# Tuning a minibinder against a VOC domain protein

A lone tryptophan stands out at this site, sitting on a helix beside phenylalanine-rich strands and a loop of prolines and aspartates. The target is a VOC domain-containing protein from Actinomycetota, possibly one domain of it, and the binder is a helical miniprotein of 89 residues.

Target sequence: MPGVHHCAIVTSDVERSTRFWCDGLGFVELFDHTFTGDWPTLFSADTDQLRSIFLGDPDTPDTGIVELVVLDGVTGTSPTPARPEFGFFLLSLERDVDATLARLAGLGFDKDVRRITMPAPGGKTVAMGVITAPDNVRVELIGPPQ

Starting binder: GKKFSELTILEFIRLMSRFIAVAIRAAREARENGKEVEDPSDILEDAIEESGDDVERAAEILAEVLSERYGLDLEELKRDFEEAIERFR

Folding the sequences together gives this model.
């Protein structure tokens, strides 16, 4: 059964977003392409031009893809809710949580950072962290048992 | 042969993602061999433009250019791009 191929984020700032996803989280830009289509009908967009920048892992290029979307005419960004609400919640990644949060902080990304420790079998623990990515996307990081 | 203009939007995305993945892995190998290498994205863009809408021609150009510029085995690269064409659907 085919799974989710990609998650798409309409971005207001390609350079800032690629610093977060690529420099911070280790995604690799796969390709950057502008698709001409009936996006006014499909998305209520103001343009028939949709620029896609696909970010992923060259070792598994068919999955785990983040698509940055540039669409002219987009003017608003919804804030991440302060408390859980119905609807989309987060993107979750497996990473070394503390190292990744430190790397992101060194790149200037520290919005809404929170971190906890979860118990795991065998007297081990698992770190969990969250951070708000550009365009108010909540990102969750989950570490290996330690 | 197979043409880029005849692909569905998802087929195009999958094929392009696989082509660039081969080129990125080739660049990593070349750097491990101590070579200074051109950005694989630029090589891909040029090969697609030169291919004239022909998927197999693009793969041929990519294999030849990467072999020459990165100092890598041509037949291995040909196999990698053939696999990308075989599996993108």
């Amino acid at each position: 059964m085919p799974g989710v191929h990609h998650c798409a984020i309409v971005t207001s700032d390609v350079e800032r977003s690629t610093r977060f996803w690529c420099d911070g989280l280790g995604f690799v830009e796969l390709f950057d392409h502008t698709f001409t289509g009936d996006w006014p009908t499909l998305f209520s967009a103001d343009t028939d031009q949709l620029r896609s920048i696909f970010l992923g892992d060259p070792d598994t290029p068919d999955t785990g893809i983040v698509e940055l979307v540039v669409l002219d005419g987009v003017t608003g960004t919804s804030p991440t809710p302060a408390r859980p609400e119905f609807g989309f919640f987060l993107l979750s990644l497996e990473r070394d949580v503390d190292a990744t949060l430190a790397r992101l902080a060194g790149l200037g990304f520290d919005k809404d950072v929170r971190r906890i420790t979860m118990p795991a079998p065998g007297g081990k623990t698992v770190a969990m962290g969250v951070i708000t990515a550009p365009d108010n996307v909540r990102v969750e990081l989950i570490g290996p048992p330690q | 042969g197979k043409k880029f203009s005849e692909l569905t939007i998802l087929e195009f995305i999958r094929l392009m993602s696989r082509f660039i993945a081969v080129a990125i892995r080739a660049a990593r190998e070349a750097r491990e061999n101590g070579k200074e290498v051109e950005d694989p994205s630029d090589i891909l863009e040029d090969a697609i433009e030169e291919s004239g809408d022909d998927v197999e021609r693009a793969a041929e150009i990519l294999a030849e250019v990467l072999s020459e510029r990165y100092g890598l085995d041509l037949e291995e690269l040909k196999r990698d791009f053939e696999e990308a064409i075989e599996r993108f659907r």

All structures and binding effects here are computed, so however plausible they look, none has been measured.

The starting binder lays its first helix across the site. Binder I9, F12, I13 and M16 meet an aromatic patch formed by target F31, H33, F35 and F54. Further along, binder A21, I24 and R25 sit by target P58, while R18 and R28 pair with target D62 and D59. Every change is made to the binder, on the best design so far, which I call the baseline.

## L10F

The predicted affinity with L10F trails that of the baseline. Binder L10, on the first helix, rests against target H5, but with phenylalanine there the complex cannot be modelled with confidence. The rigid ring may be too bulky for this spot. L10 stays.

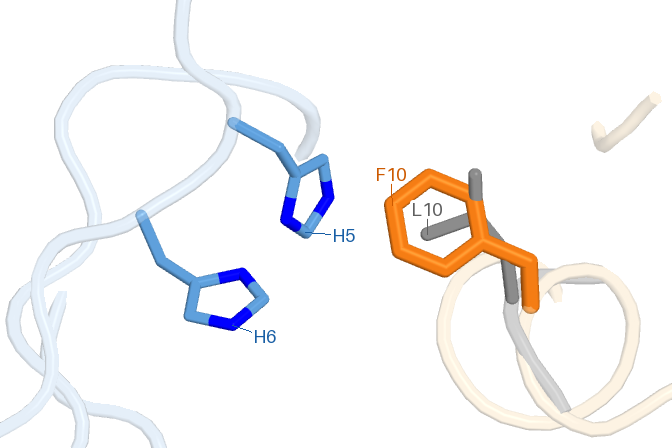
L10F near target H5 and H6, with the old side chain in gray, the new one in orange and target residues in blue. Throughout, dashed lines are the polar contacts of just the one model drawn; the text counts only contacts that most of the models share.

## I9R

The I9R variant's engagement with the target likely intensifies. Isoleucine at this first-helix position touches target F35. Arginine keeps that contact and adds a salt bridge to target E67, presumably because its long stem can lie against the ring while its charged tip reaches the acid. Binder R25 also settles against target P58. I9R joins the baseline.

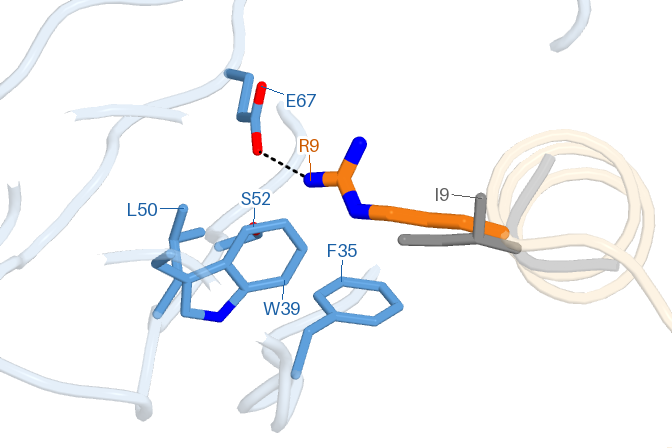
I9R with target F35, W39, L50, S52 and E67.

## M16L, I20L and I24V

This variant's affinity probably sinks far below the baseline. The original residues line the first helix, with M16 on target F31, I20 on target L30 and I24 on target P58. After the changes, no reliable binding arrangement emerges. All the replacements are hydrophobic, which suggests that shape and reach matter here, though no single change can be blamed. None is kept.

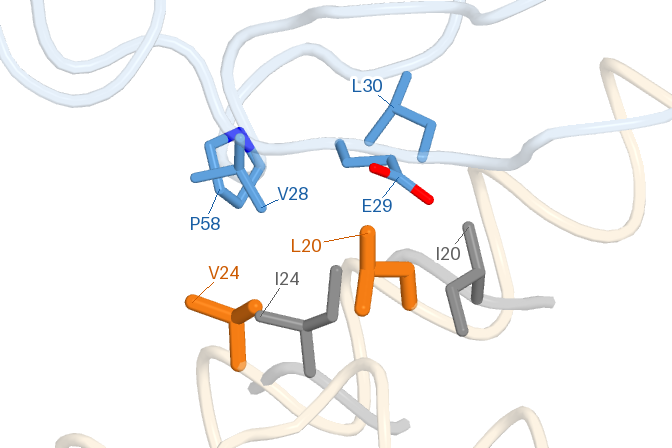
I24V and I20L with target V28, E29, L30 and P58.

## R14K and D80Q

The form carrying R14K and D80Q is predicted to grip the target more tightly. On the first helix, R14 only grazes target P2 and H5, whereas the slimmer lysine lies against H5. Position 80, on the fourth helix, has no lasting target contact either way. The lysine is the more visible explanation, but the pair is never separated. Both go into the baseline.

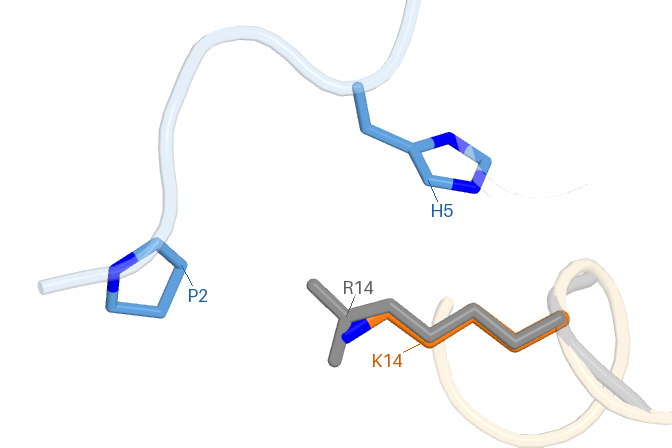
R14K beside target P2 and H5.

## I48V and E64R

The binder with I48V and E64R is a comparable predicted hit to the baseline. These positions, on the second and third helices, stay clear of the target before and after, so even the charge reversal has no evident partner to affect. The baseline is unchanged.

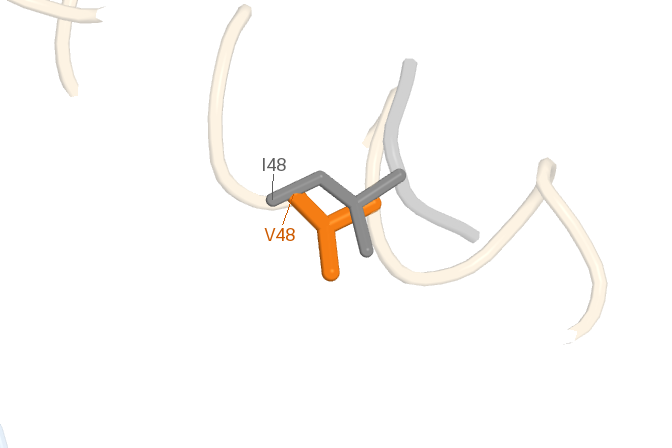
I48V, with no target residue close enough to draw.

## R9Y, I20T and R28S

Set against the baseline, the variant with R9Y, I20T and R28S is expected to bind far more weakly. Tyrosine still meets target F35 but gives up the salt bridge to E67. Threonine stays on target L30 and adds a hydrogen bond to its backbone, while the short serine loses arginine's hold on target P58 and D59.

Binder F12 and S17 gain contacts, but I13 comes away from target F31, and R25 loses its packing against the loop. Removing charge pairs at both ends of the helix plausibly outweighs the gains. All three changes are dropped.

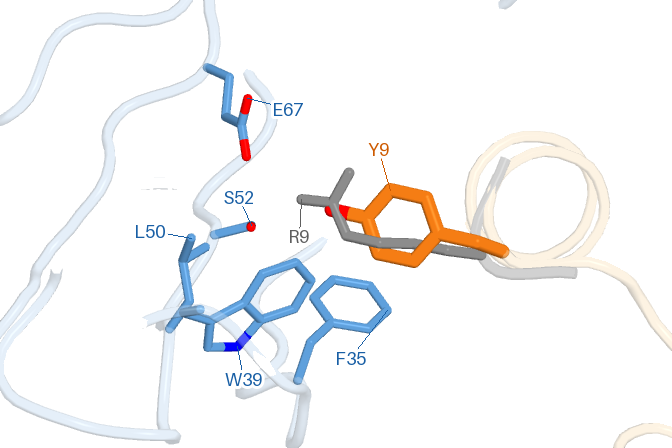
R9Y with target F35, W39, L50, S52 and E67.

## K35I and E83D

The computed affinity with K35I and E83D roughly equals that of the baseline. Position 35 is in a binder loop and position 83 is on the fourth helix. Neither holds the target with its old or new side chain, which fits the flat result. Neither change is adopted.

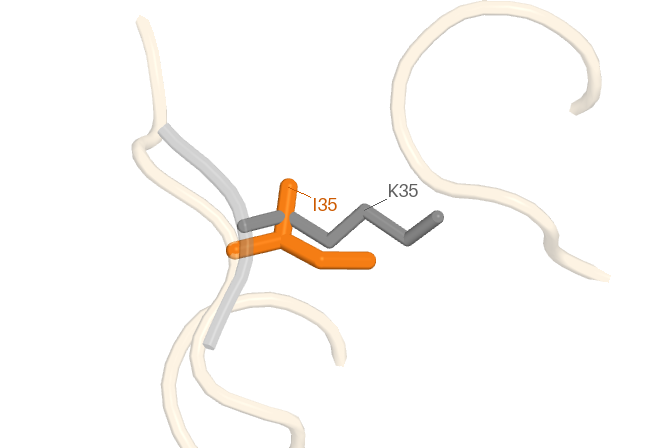
K35I, with no target residue nearby to show.

## S17V, R18K and R28H

With S17V, R18K and R28H, engagement with the target likely fades. Binder S17 only brushes target L30, F31 and P61, and valine ends up against target D62 instead. Lysine at 18 loses the salt bridge to D62, and histidine at 28 lets go of target P58 and D59.

My reading is that the acidic loop favors arginine's reach and broad charged tip, although the three effects cannot be separated. The baseline stands.

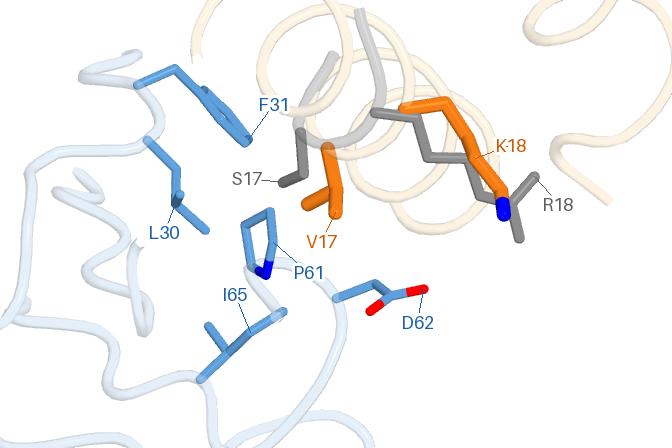
S17V and R18K with target L30, F31, P61, D62 and I65.

## I13M, I24T and R25E

Affinity with I13M, I24T and R25E probably falls far below the baseline. Binder I13 sits among target F31, F35 and F54, I24 touches target P58, and R25 hydrogen bonds to the P58 backbone while lying along D59. The variant yields no dependable model of the complex.

Glutamate cannot donate that hydrogen bond and would bring negative charge to an acidic loop, but altered hydrophobic packing could matter as well. The set is discarded.

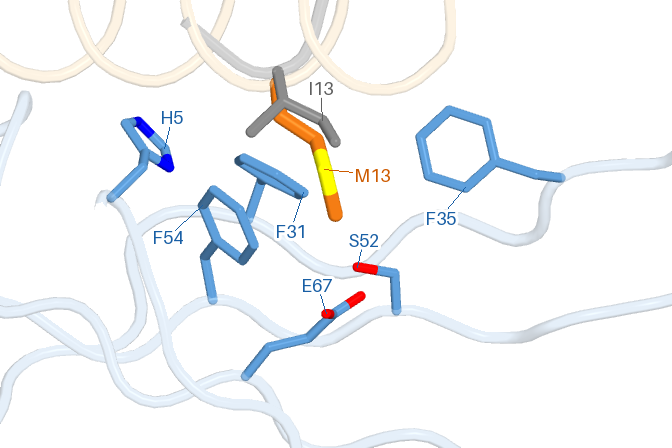
I13M with target H5, F31, F35, S52, F54 and E67.

## R9Y, I20L and R25M

The form with R9Y, I20L and R25M is modelled as gripping the target far less tightly. Tyrosine again keeps target F35 and loses E67. Leucine still touches target L30, and methionine lies along target P58 and D59 without arginine's backbone hydrogen bond.

Binder F12 picks up target F31, but K14 leaves target H5 and R28 loses its salt bridge to D59. Much of the packing survives, which points toward the missing polar interactions as the cost. Nothing carries forward.

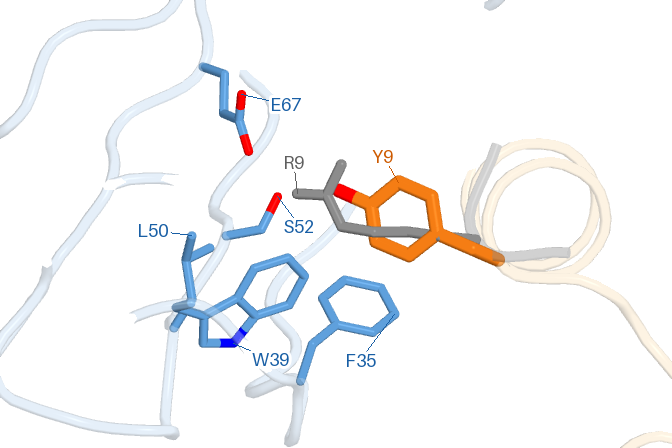
R9Y among target F35, W39, L50, S52 and E67.

## S17I, S41Q and V65T

The binder with S17I, S41Q and V65T is a stronger predicted hit than the baseline. Where serine makes only glancing contact, I17 nestles among target L30, F31, F54 and P61, a hydrophobic hollow that seems to suit it. On the second helix, Q41 reaches target F31 and hydrogen bonds to the D32 backbone, where serine had no stable contact. Position 65, on the third helix, remains off the interface.

Binder F12 and I20 now also touch target F31, though I13 no longer does, and I24 reaches target V28. The credit belongs to the set, and all three changes enter the baseline.

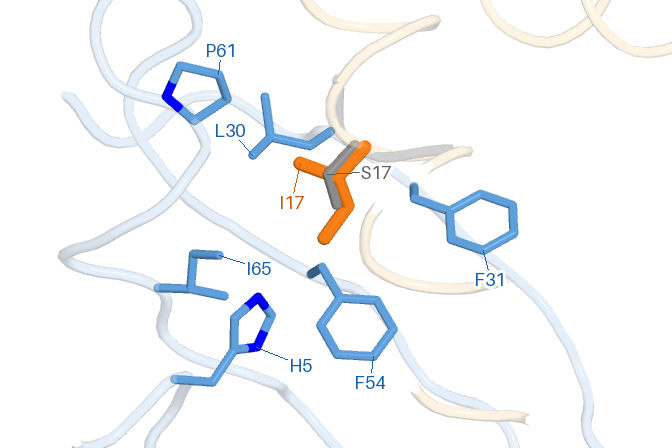
S17I with target H5, L30, F31, F54, P61 and I65.

## I20S and S67A

Compared with the baseline, the variant with I20S and S67A is expected to bind about the same. Binder I20 touches target L30 and F31, while serine keeps L30 and hydrogen bonds to its backbone. Binder I17 and Q41 lose target F31, and I24 loses L30, so the new bond may be offsetting lost packing. Position 67, on the third helix, stays away from the target. Neither change is kept.

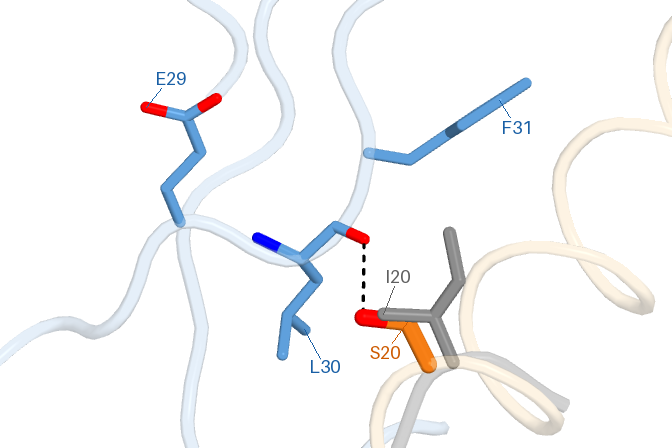
I20S beside target E29, L30 and F31.

## V55I

The predicted affinity with V55I about matches that of the baseline. This third-helix position has no persistent target contact as either residue, so the extra carbon adds nothing to the interface. V55 remains.

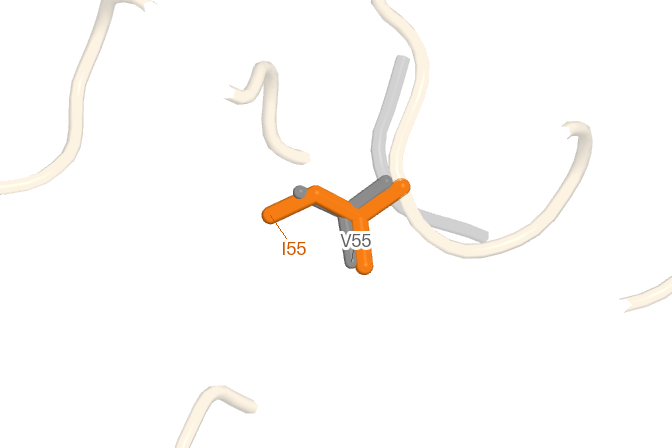
V55I, with no target residue within drawing range.

## A21F

The A21F variant's engagement likely drops sharply. Binder A21 fits against target P58 and P61, whereas phenylalanine meets D59 and P61. Binder R18 loses its salt bridge to target D62, and I17 and I20 come off target F31.

New contacts from binder R9 to target S52 and from Q41 to target D32 do not compensate. The ring probably wedges the helix out of its seat, and since this is a single change, it is good evidence that space here is tight. A21 stays.

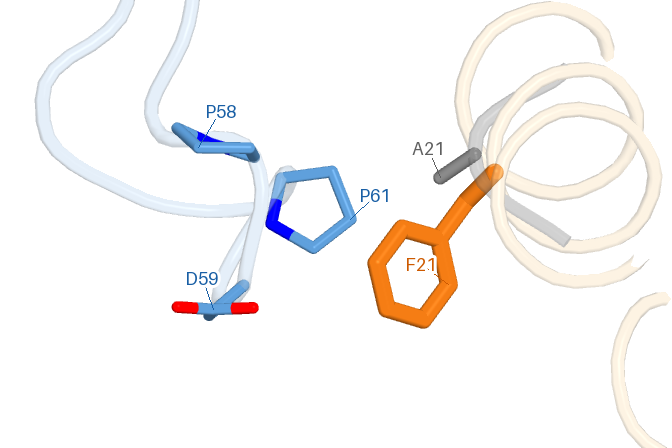
A21F with target P58, D59 and P61.

## I20S and Q41K

With I20S and Q41K, affinity probably stays level with the baseline. Serine again trades target F31 for a hydrogen bond to the L30 backbone. Lysine gives up glutamine's contacts with target F31 and D32 but forms a salt bridge to target E29. Binder I17 also loses F31, and I24 loses L30. The exchanges appear to balance, and the baseline keeps I20 and Q41.

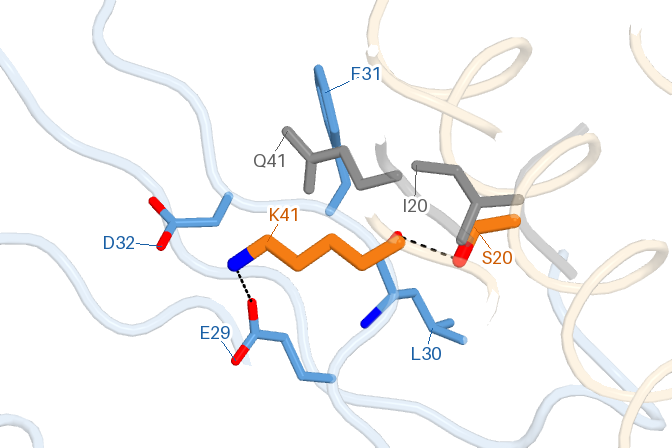
I20S and Q41K with target E29, L30, F31 and D32.

## I17W

The I17W form is predicted to hold the target far less tightly. Tryptophan retains target L30, F54 and P61 and reaches H5 and I65, but loses F31. Binder I20 also leaves F31, and R25 stops lying against target P58 and D59, although Q41 moves against target D32. The indole seems to overfill the hollow and disturb its neighbors, so touching more of the target need not help. I17 is retained.

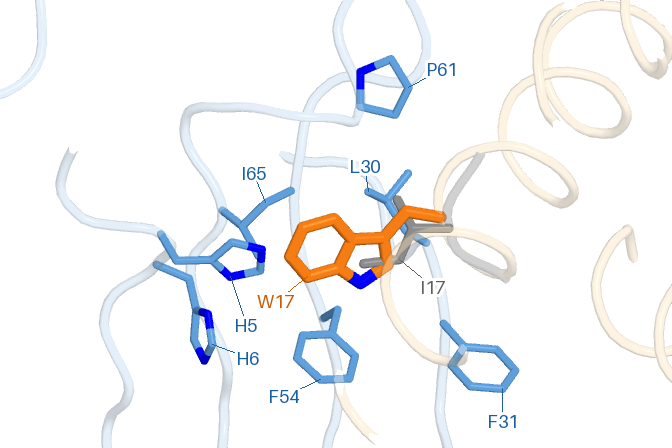
I17W with target H5, H6, L30, F31, F54, P61 and I65.

## I20V

The binder with I20V comes out as a similar predicted hit to the baseline. The shorter valine keeps target L30 but misses F31, and binder I17 loses F31 too. As with serine, a smaller side chain seems tolerated here. The change is not adopted.

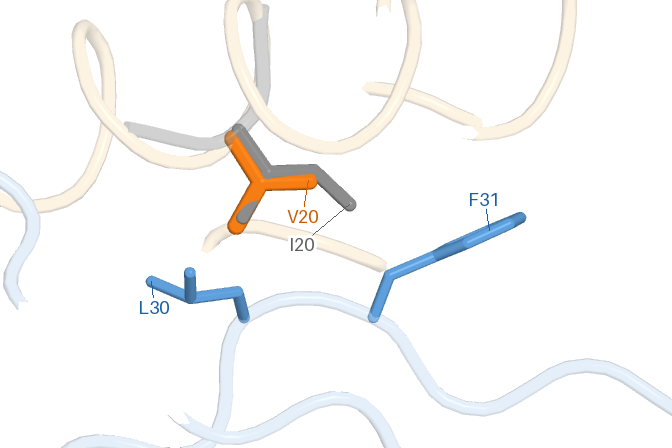
I20V beside target L30 and F31.

## What this target wants

The best design overall comes from the S17I, S41Q and V65T variant, which also carries I9R, R14K and D80Q. Its modelled interface is confident, and its predicted binding is far better than the starting binder's.

Final binder: GKKFSELTRLEFIKLMIRFIAVAIRAAREARENGKEVEDPQDILEDAIEESGDDVERAAEILAETLSERYGLDLEELKRQFEEAIERFR

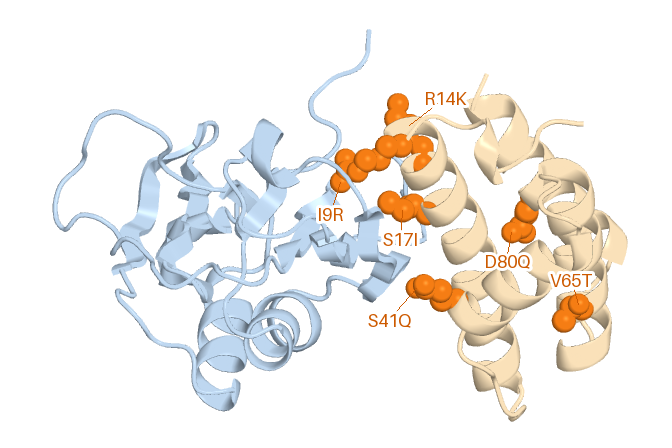
The final complex, with the target in pale blue, the binder in pale orange and side chains that differ from the start as orange spheres.

The predictions favor a first helix with a closely fitted hydrophobic face. Binder F12, I13, M16 and I17 cover the target's phenylalanines, I24 meets target V28, L30 and P58, and L10 and K14 lie against target H5. Position 17 does best in the design with isoleucine, and position 21 suits a small alanine.

Around that face, the predictions favor arginines. Binder R18 and R28 pair with target D62 and D59, R25 bonds to the P58 backbone, and R87 on the fourth helix also reaches D62. R9 is the one individually demonstrated gain in predicted affinity. It lies against target F35 and W39 in the final model, although its earlier salt bridge to E67 is not evident there.

Position 20 tolerates serine or valine, and position 41 accepts glutamine or, alongside S20, lysine. Variants altering only positions away from the target make little predicted difference. The things to avoid are large aromatics at 10, 17 and 21, and combinations that strip out the first helix's arginines or reshape several of its hydrophobic contacts at once.